# Reviewing a nanobody against a STAS-like domain protein

The target, a STAS-like domain-containing protein from Coprobacillaceae: MEIEIVQYAQGDTAVSYDEGKKCYAEIKKCLNKNERIILNFKDVNYVITAFLNPIIGDLIMENDENIMNRIEIENANNDILNKIKIVKDGALLKRNDLDEE

The starting nanobody: QVQLQESGGGLVQAGGSLRLSCAASGITISTYLAAWYRQTPGKQRERIAIILLDGRTSYVDSVKGRFTISRDDAKNTMYLQMNSLIPEDTAVYYCNLLDGDFDRPIEFWGRGTQVTVSS

The two are predicted to dock like this:
């Protein structure tokens, strides 16, 4: 299943927390079908971490920690990849604190 | 206290031009994403132009080529130059500053300025 991130942007920028939440709701529908998910950043030049947090952060917190193995990132520039890593690492750290020793 | 104050709105004939200003106090515009939104009655507020921290700009298709966002860091003011205006541009225009480097965004809004484009 391919999710076009540009559909949750205005122009070539994705800076809406609420649109990030809508994107995650669509991802959840795809997860129920047991398919690999492609997050396609074609035509997206800029995101904020607050947009990515409901997409990547909530994904990690609400599912098996191996869920990122089902996610493929396509066409993201280096700035976007760095922000994805920041959000992912932050969520994994929070998850480990909740899972006990 | 953070305040954003829009000015430069008003009534203009179709095909005309206006320049909107947004002066900031209590906050430094250049450390935020800066944007212009507009809203017509009964519709959701729409972001039409944004200027990124590195100075890159982005526009929605309906204003691309007609509107130009800019900022003057020395005056702590951002602008929207609006050319070739059409009646569909009639709206309340808001300036917005956004810091999105947190789990949730931090936003500041102006009070808005009315632009009315007569046919």
């Amino acid at each position: 299943m391919e999710i076009e991130i540009v559909q949750y942007a205005q122009g070539d920028t994705a800076v809406s927390y609420d649109e990030g939440k809508k994107c995650y709701a669509e991802i959840k529908k795809c997860l129920n079908k047991n398919e690999r998910i492609i997050l396609n950043f074609k035509d997206v030049n800029y995101v904020i971490t607050a947009f990515l947090n409901p997409i990547i952060g909530d994904l990690i917190m609400e599912n098996d920690e191996n869920i990122m193995n089902r996610i493929e990132i396509e066409n993201a520039n280096n700035d976007i990849l760095n922000k994805i890593k920041i959000v992912k690492d932050g969520a994994l750290l929070k998850r480990n604190d909740l899972d006990e020793e | 206290q953070v305040q954003l104050q829009e000015s430069g709105g008003g009534l203009v004939q179709a095909g005309g031009s206006l320049r909107l200003s947004c002066a900031a106090s209590g906050i430094t515009i250049s450390t935020y994403l800066a944007a212009w939104y507009r809203q017509t009655p009964g519709k959701q507020r729409e972001r039409i132009a944004i200027i990124l921290l590195d100075g890159r700009t982005s526009y929605v298709d309906s204003v691309k080529g007609r509107f130009t966002i800019s900022r003057d860091d020395a005056k702590n003011t951002m602008y929207l130059q609006m050319n070739s205006l059409i009646p569909e541009d009639t709206a309340v225009y808001y300036c917005n500053l956004l810091d999105g480097d947190f789990d949730r965004p931090i936003e500041f809004w102006g009070r808005g300025t009315q632009v009315t484009v007569s046919s």

The site comprises target residues Y17, T49, A50, N53 and K94 in helices, and Q10, D12, T13, V15, Y46 and I48 in loops. Numbering runs sequentially along each chain, with no antibody scheme applied.

All structures here are models, and every binding outcome is a prediction computed from them, not a measurement. Each variant mutates the working design, the best nanobody so far, and is compared with it.

## 1. D101F and R104K

In the binder's CDR3, D101 hydrogen-bonds through its backbone to target T49, and R104 rests against target Y17. What this pair of mutations does is reduce predicted binding.

F101 and K104 preserve both contacts, so the contacts do not explain the decline, and neither mutation can be singled out.

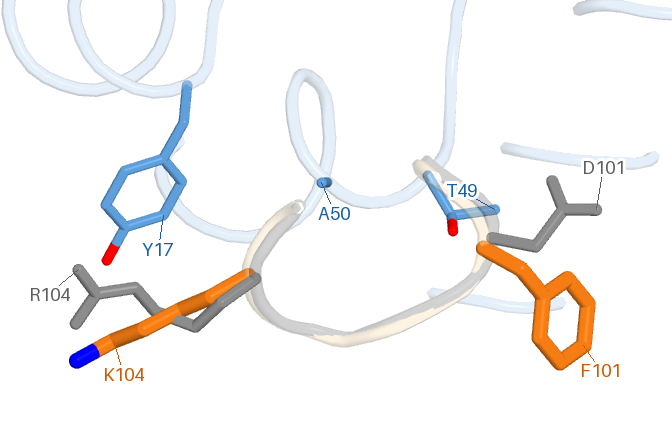
D101F and R104K near target Y17, T49 and A50, with old side chains gray, new ones orange and target residues blue. Each close-up shows one of several predicted models, with close polar atoms joined by dashes; only those that persist from model to model count as bonds in the text.

## 2. L33G and D103V

CDR1 residue L33 lies against target Y46, while CDR3 residue D103 forms a salt bridge with target K94. Next to the working design, this variant is predicted to bind far worse.

The model finds no reliable placement for it. Removing a hydrophobic contact and a charge pair together may be too costly, though their shares are unknown.

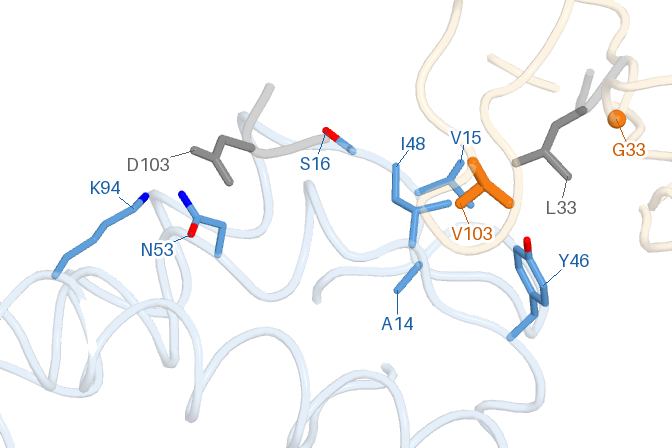
L33G and D103V, overlaid on the earlier design's pose, near target Y46, I48 and K94.

## 3. G100F

G100, in CDR3, makes main-chain hydrogen bonds with the main chain of target T49 and A50. With phenylalanine here, the binder is expected to hold the target much more loosely.

No dependable binding mode emerges. Backbones this close together probably leave little room for a ring.

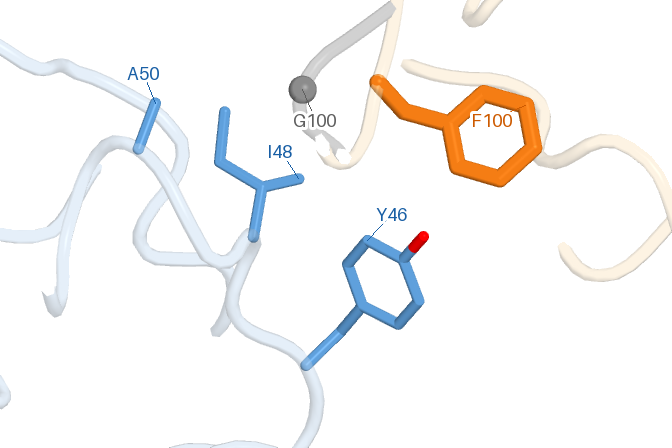
G100F beside target Y46, I48 and A50.

## 4. R104M

Binder R104 leans on the ring of target Y17. Swapping it for methionine leaves predicted binding about where it was, and the working design keeps arginine.

M104 meets the same tyrosine, suggesting that a long, flexible side chain can serve here without a positive charge.

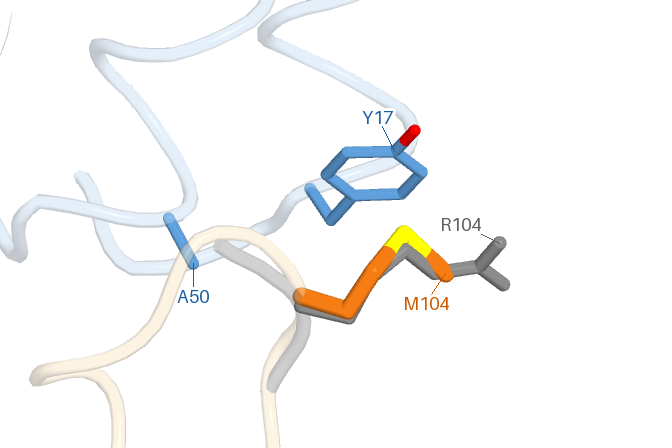
R104M beside target Y17 and A50.

## 5. F102G

CDR3 residue F102 engages target A50 through a hydrogen bond between their backbones. Compared with the working design, the glycine variant is predicted to bind better, and F102G is carried forward.

G102 keeps that bond and adds one from its backbone to target T49, although framework residue R47 loses a backbone bond to target Q10. The ring had no evident partner, and removing it may let the loop settle more comfortably.

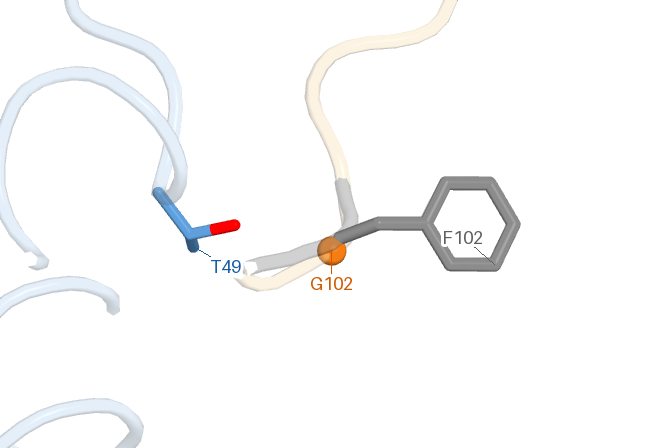
F102G beside target T49.

## 6. D101S

Binder D101 contacts target T49 through a backbone hydrogen bond. With serine in its place, the binder is expected to hold the target about as before, so the mutation is not kept.

S101 only grazes T49, and its neighbors G100 and G102 each give up a hydrogen bond to that residue. These particular bonds seem dispensable, or something offsets their loss.

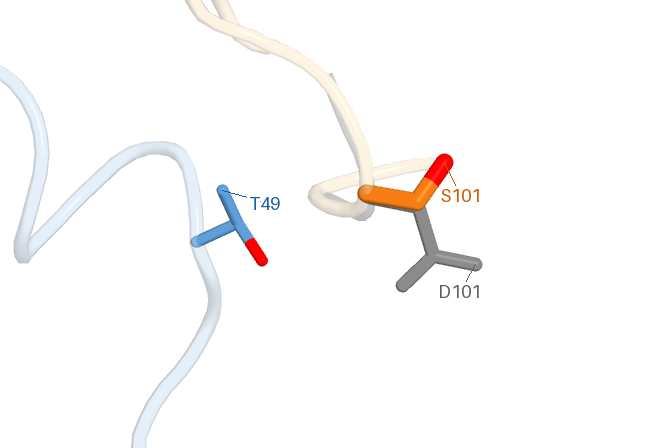
D101S beside target T49.

## 7. D103W

Binder D103 now sits against target N53 as well as pairing with target K94. Introducing tryptophan lowers predicted binding.

W103 still touches N53, and both its backbone and that of G102 gain hydrogen bonds to it. However, the salt bridge disappears, as does the bond from G102 to target A50. The new contacts apparently cannot replace the charge pair and the original backbone fit.

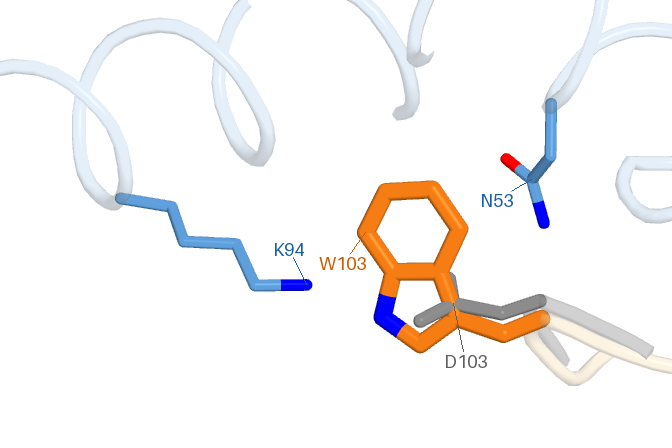
D103W beside target N53 and K94.

## 8. L52G and G102E

CDR2 residue L52 presses on target Y46, and binder G102 bonds through its backbone to target T49 and A50. Set against the working design, this variant has far weaker predicted binding.

It cannot be placed with confidence. Stripping the leucine from Y46 or bringing a charge close to the target backbone could be responsible; the pair does not separate them.

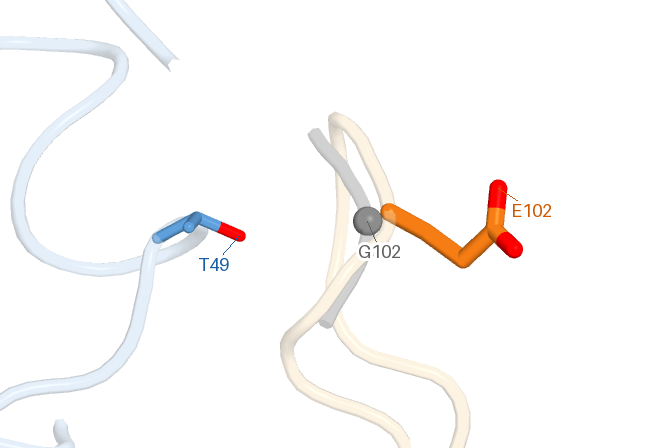
G102E, one of the two mutations, beside target T49.

## 9. G100L

Binder G100 holds the main chain of target T49 and A50. Once leucine replaces it, the modeled grip on the target is much looser.

No trustworthy pose results. Leucine fares like phenylalanine, so the difficulty probably extends beyond aromatic rings to bulk in general.

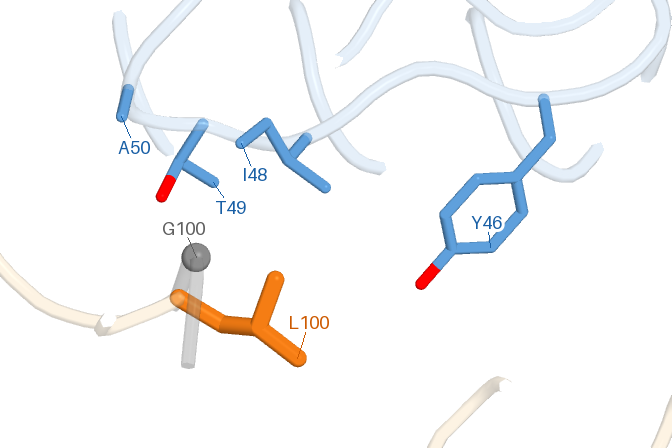
G100L among target Y46, I48, T49 and A50.

## 10. D103E

Binder D103 touches target N53 and pairs with target K94. Lengthening it to glutamate makes little difference to predicted binding, and aspartate stays.

E103 retains both interactions. Taken with the tryptophan result, this suggests that negative charge matters more than exact reach, plausibly because the flexible lysine can adjust.

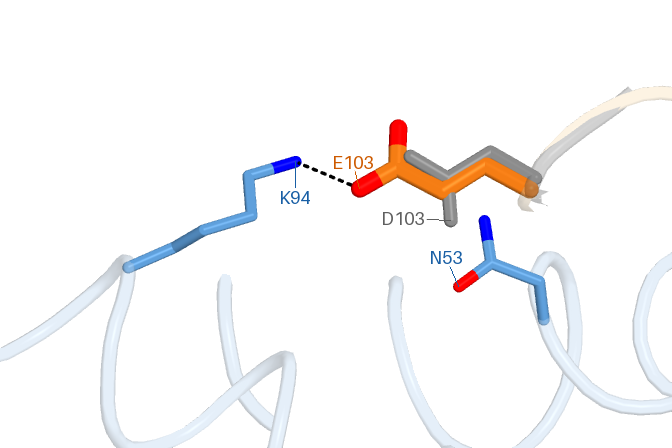
D103E beside target N53 and K94.

## 11. R56G and S58R

In CDR2, R56 only brushes target N45 and Y46, while S58 hydrogen-bonds to target D12. Relative to the working design, this variant is predicted to bind better, and both mutations are adopted.

R58 lies along D12 and forms a salt bridge with it, while G56 has no lasting target contact. Elsewhere, binder R47 trades one hydrogen bond to target Q10 for another, and binder I50 and L98 leave target V15. The new charge pair is an attractive explanation, but neither mutation is tested alone.

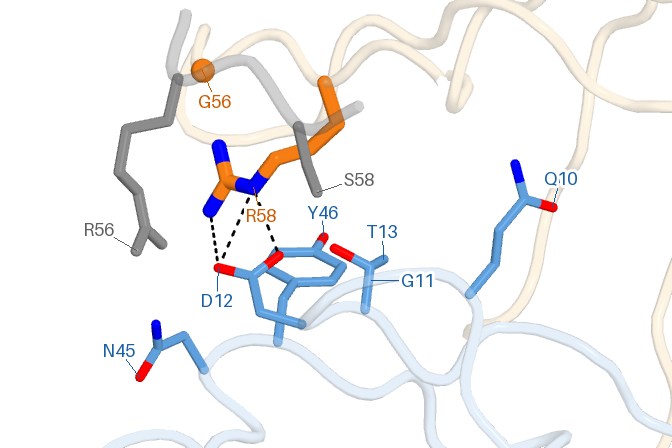
R56G and S58R near target D12, T13, N45 and Y46.

## 12. G100K

Binder G100 still pairs its backbone with that of target T49 and A50. With lysine here, the binder is expected to hold the target far more loosely.

K100 leans on target I48 and keeps one backbone bond to T49, but the pairing between main chains is gone. Binder L98 gains contact with target V15 and I48, while D101, G102 and R104 lose hydrogen bonds to target T49, A50 and Y17, respectively. The side chain seems to fit only by disturbing the rest of the loop.

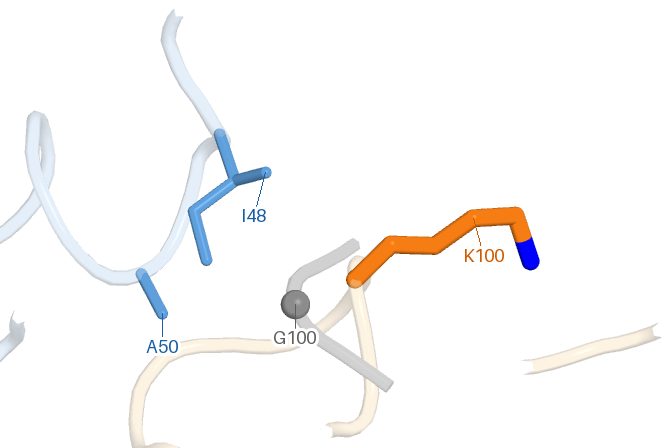
G100K beside target I48 and A50.

## 13. L33E and L52Y

Binder L33 now nestles against target V15 and I48, and binder L52 against target Y46. Changing both cuts predicted binding sharply.

The model settles on no credible arrangement. A carboxylate is a poor match for valine and isoleucine, and tyrosine may crowd Y46, but either or both could cause the loss.

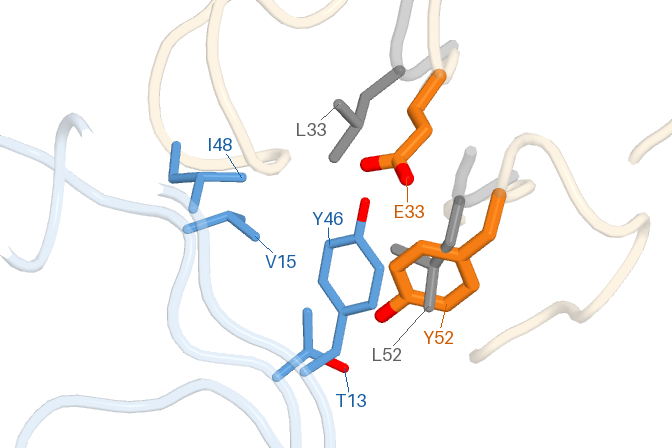
L33E and L52Y, overlaid on the earlier design's pose, near target V15, Y46 and I48.

## 14. G100R

Binder G100 supplies the close backbone contact with target T49 and A50. Next to the working design, the arginine variant is predicted to bind far worse.

Its position on the target is uncertain. Charged and hydrophobic replacements fare similarly, which points to a lack of space or a need for glycine's backbone flexibility.

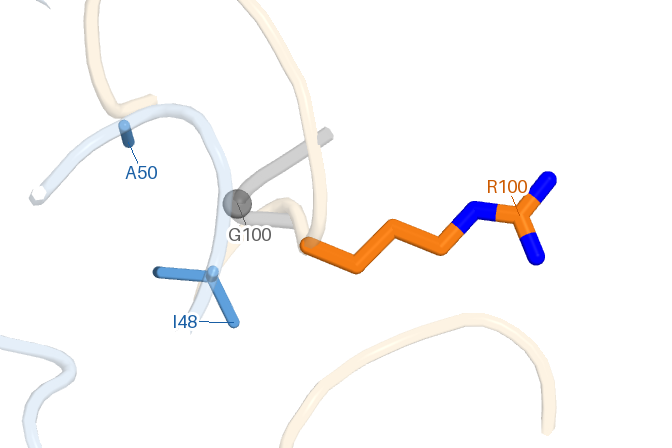
G100R beside target I48 and A50.

## 15. D101S

This mutation returns in a working design that now carries G56 and R58, with binder D101 still bonded through its backbone to target T49. With serine in place, the binder is predicted to hold the target more tightly, and D101S is kept.

As in variant 6, S101 scarcely reaches T49, and G100 and G102 each lose a bond to it. The contacts do not explain the gain. The differing outcomes may reflect the altered CDR2 or variability in the prediction.

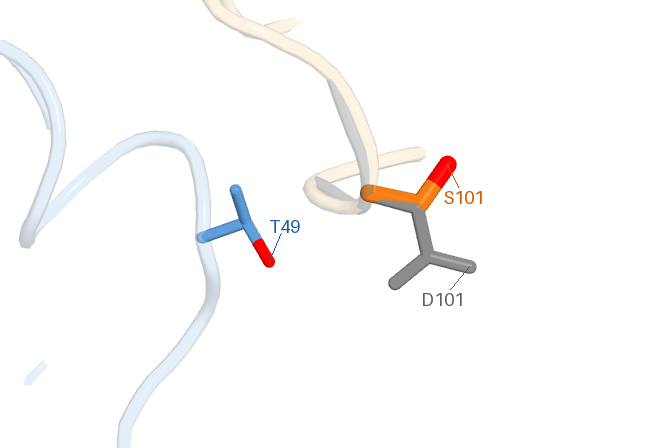
D101S beside target T49.

## 16. G100V and G102I

Binder G100 bonds to the backbone of target T49 and A50, and G102 to that of A50. Replacing both glycines greatly reduces predicted binding.

V100 touches target I48 and retains a backbone bond to T49, and binder L33 also picks up I48. But I102 hardly meets A50, and both positions lose their main-chain pairing. The earlier results make position 100 a likely contributor, though I102 may add to the cost.

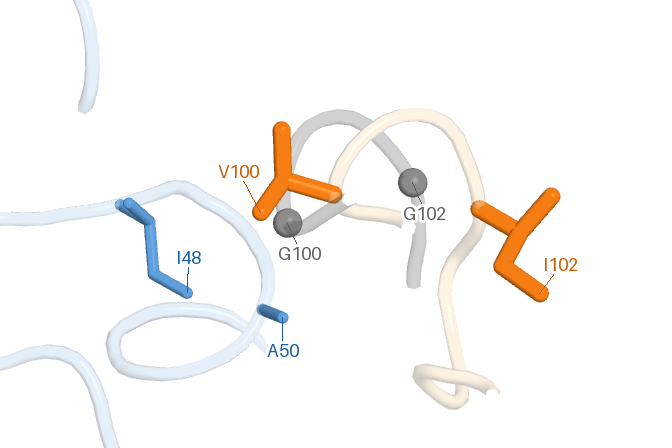
G100V and G102I beside target I48 and A50.

## What the target wants

The best design is variant 15, which combines R56G, S58R, D101S and F102G. It has a confidently modeled interface and far better predicted binding than the start.

Its sequence: QVQLQESGGGLVQAGGSLRLSCAASGITISTYLAAWYRQTPGKQRERIAIILLDGGTRYVDSVKGRFTISRDDAKNTMYLQMNSLIPEDTAVYYCNLLDGSGDRPIEFWGRGTQVTVSS

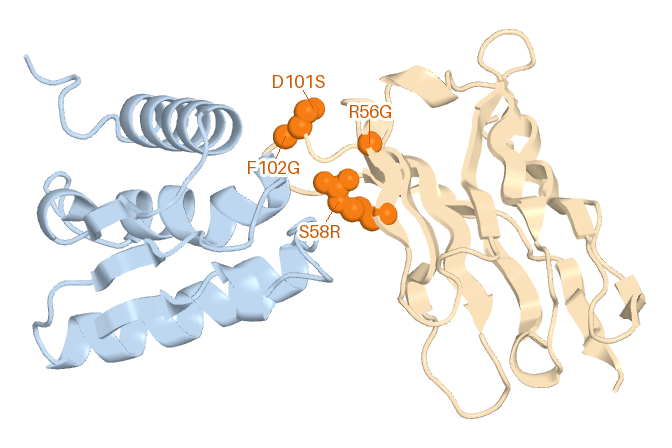
The final complex, with the target pale blue, the binder pale orange and side chains that differ from the start as orange spheres.

Above all, the predictions favor a close backbone fit between CDR3 and target T49 and A50. Binder position 100 needs glycine, since every replacement tried comes with a large predicted loss. Glycine is also preferred to phenylalanine at 102, while serine at 101 helps in only one of two backgrounds.

Two charge pairs flank this contact. Target K94 favors an acid, aspartate or glutamate, at binder position 103. Target D12 pairs with arginine at 58, whose predicted benefit is seen only alongside G56.

Binder L33 and L52 cover the hydrophobic patch around target V15 and Y46, and leucine is the prudent choice at both, although each is changed only in a double mutant. Target Y17 accepts arginine or methionine at binder position 104, with P105 beside it. The backbone of binder L53 bonds to target Y46, and framework R47 contacts target Q10.

The predictions argue against adding bulk at 100, dropping the acid at 103, or trading the CDR3 backbone pairing for extra side-chain contact.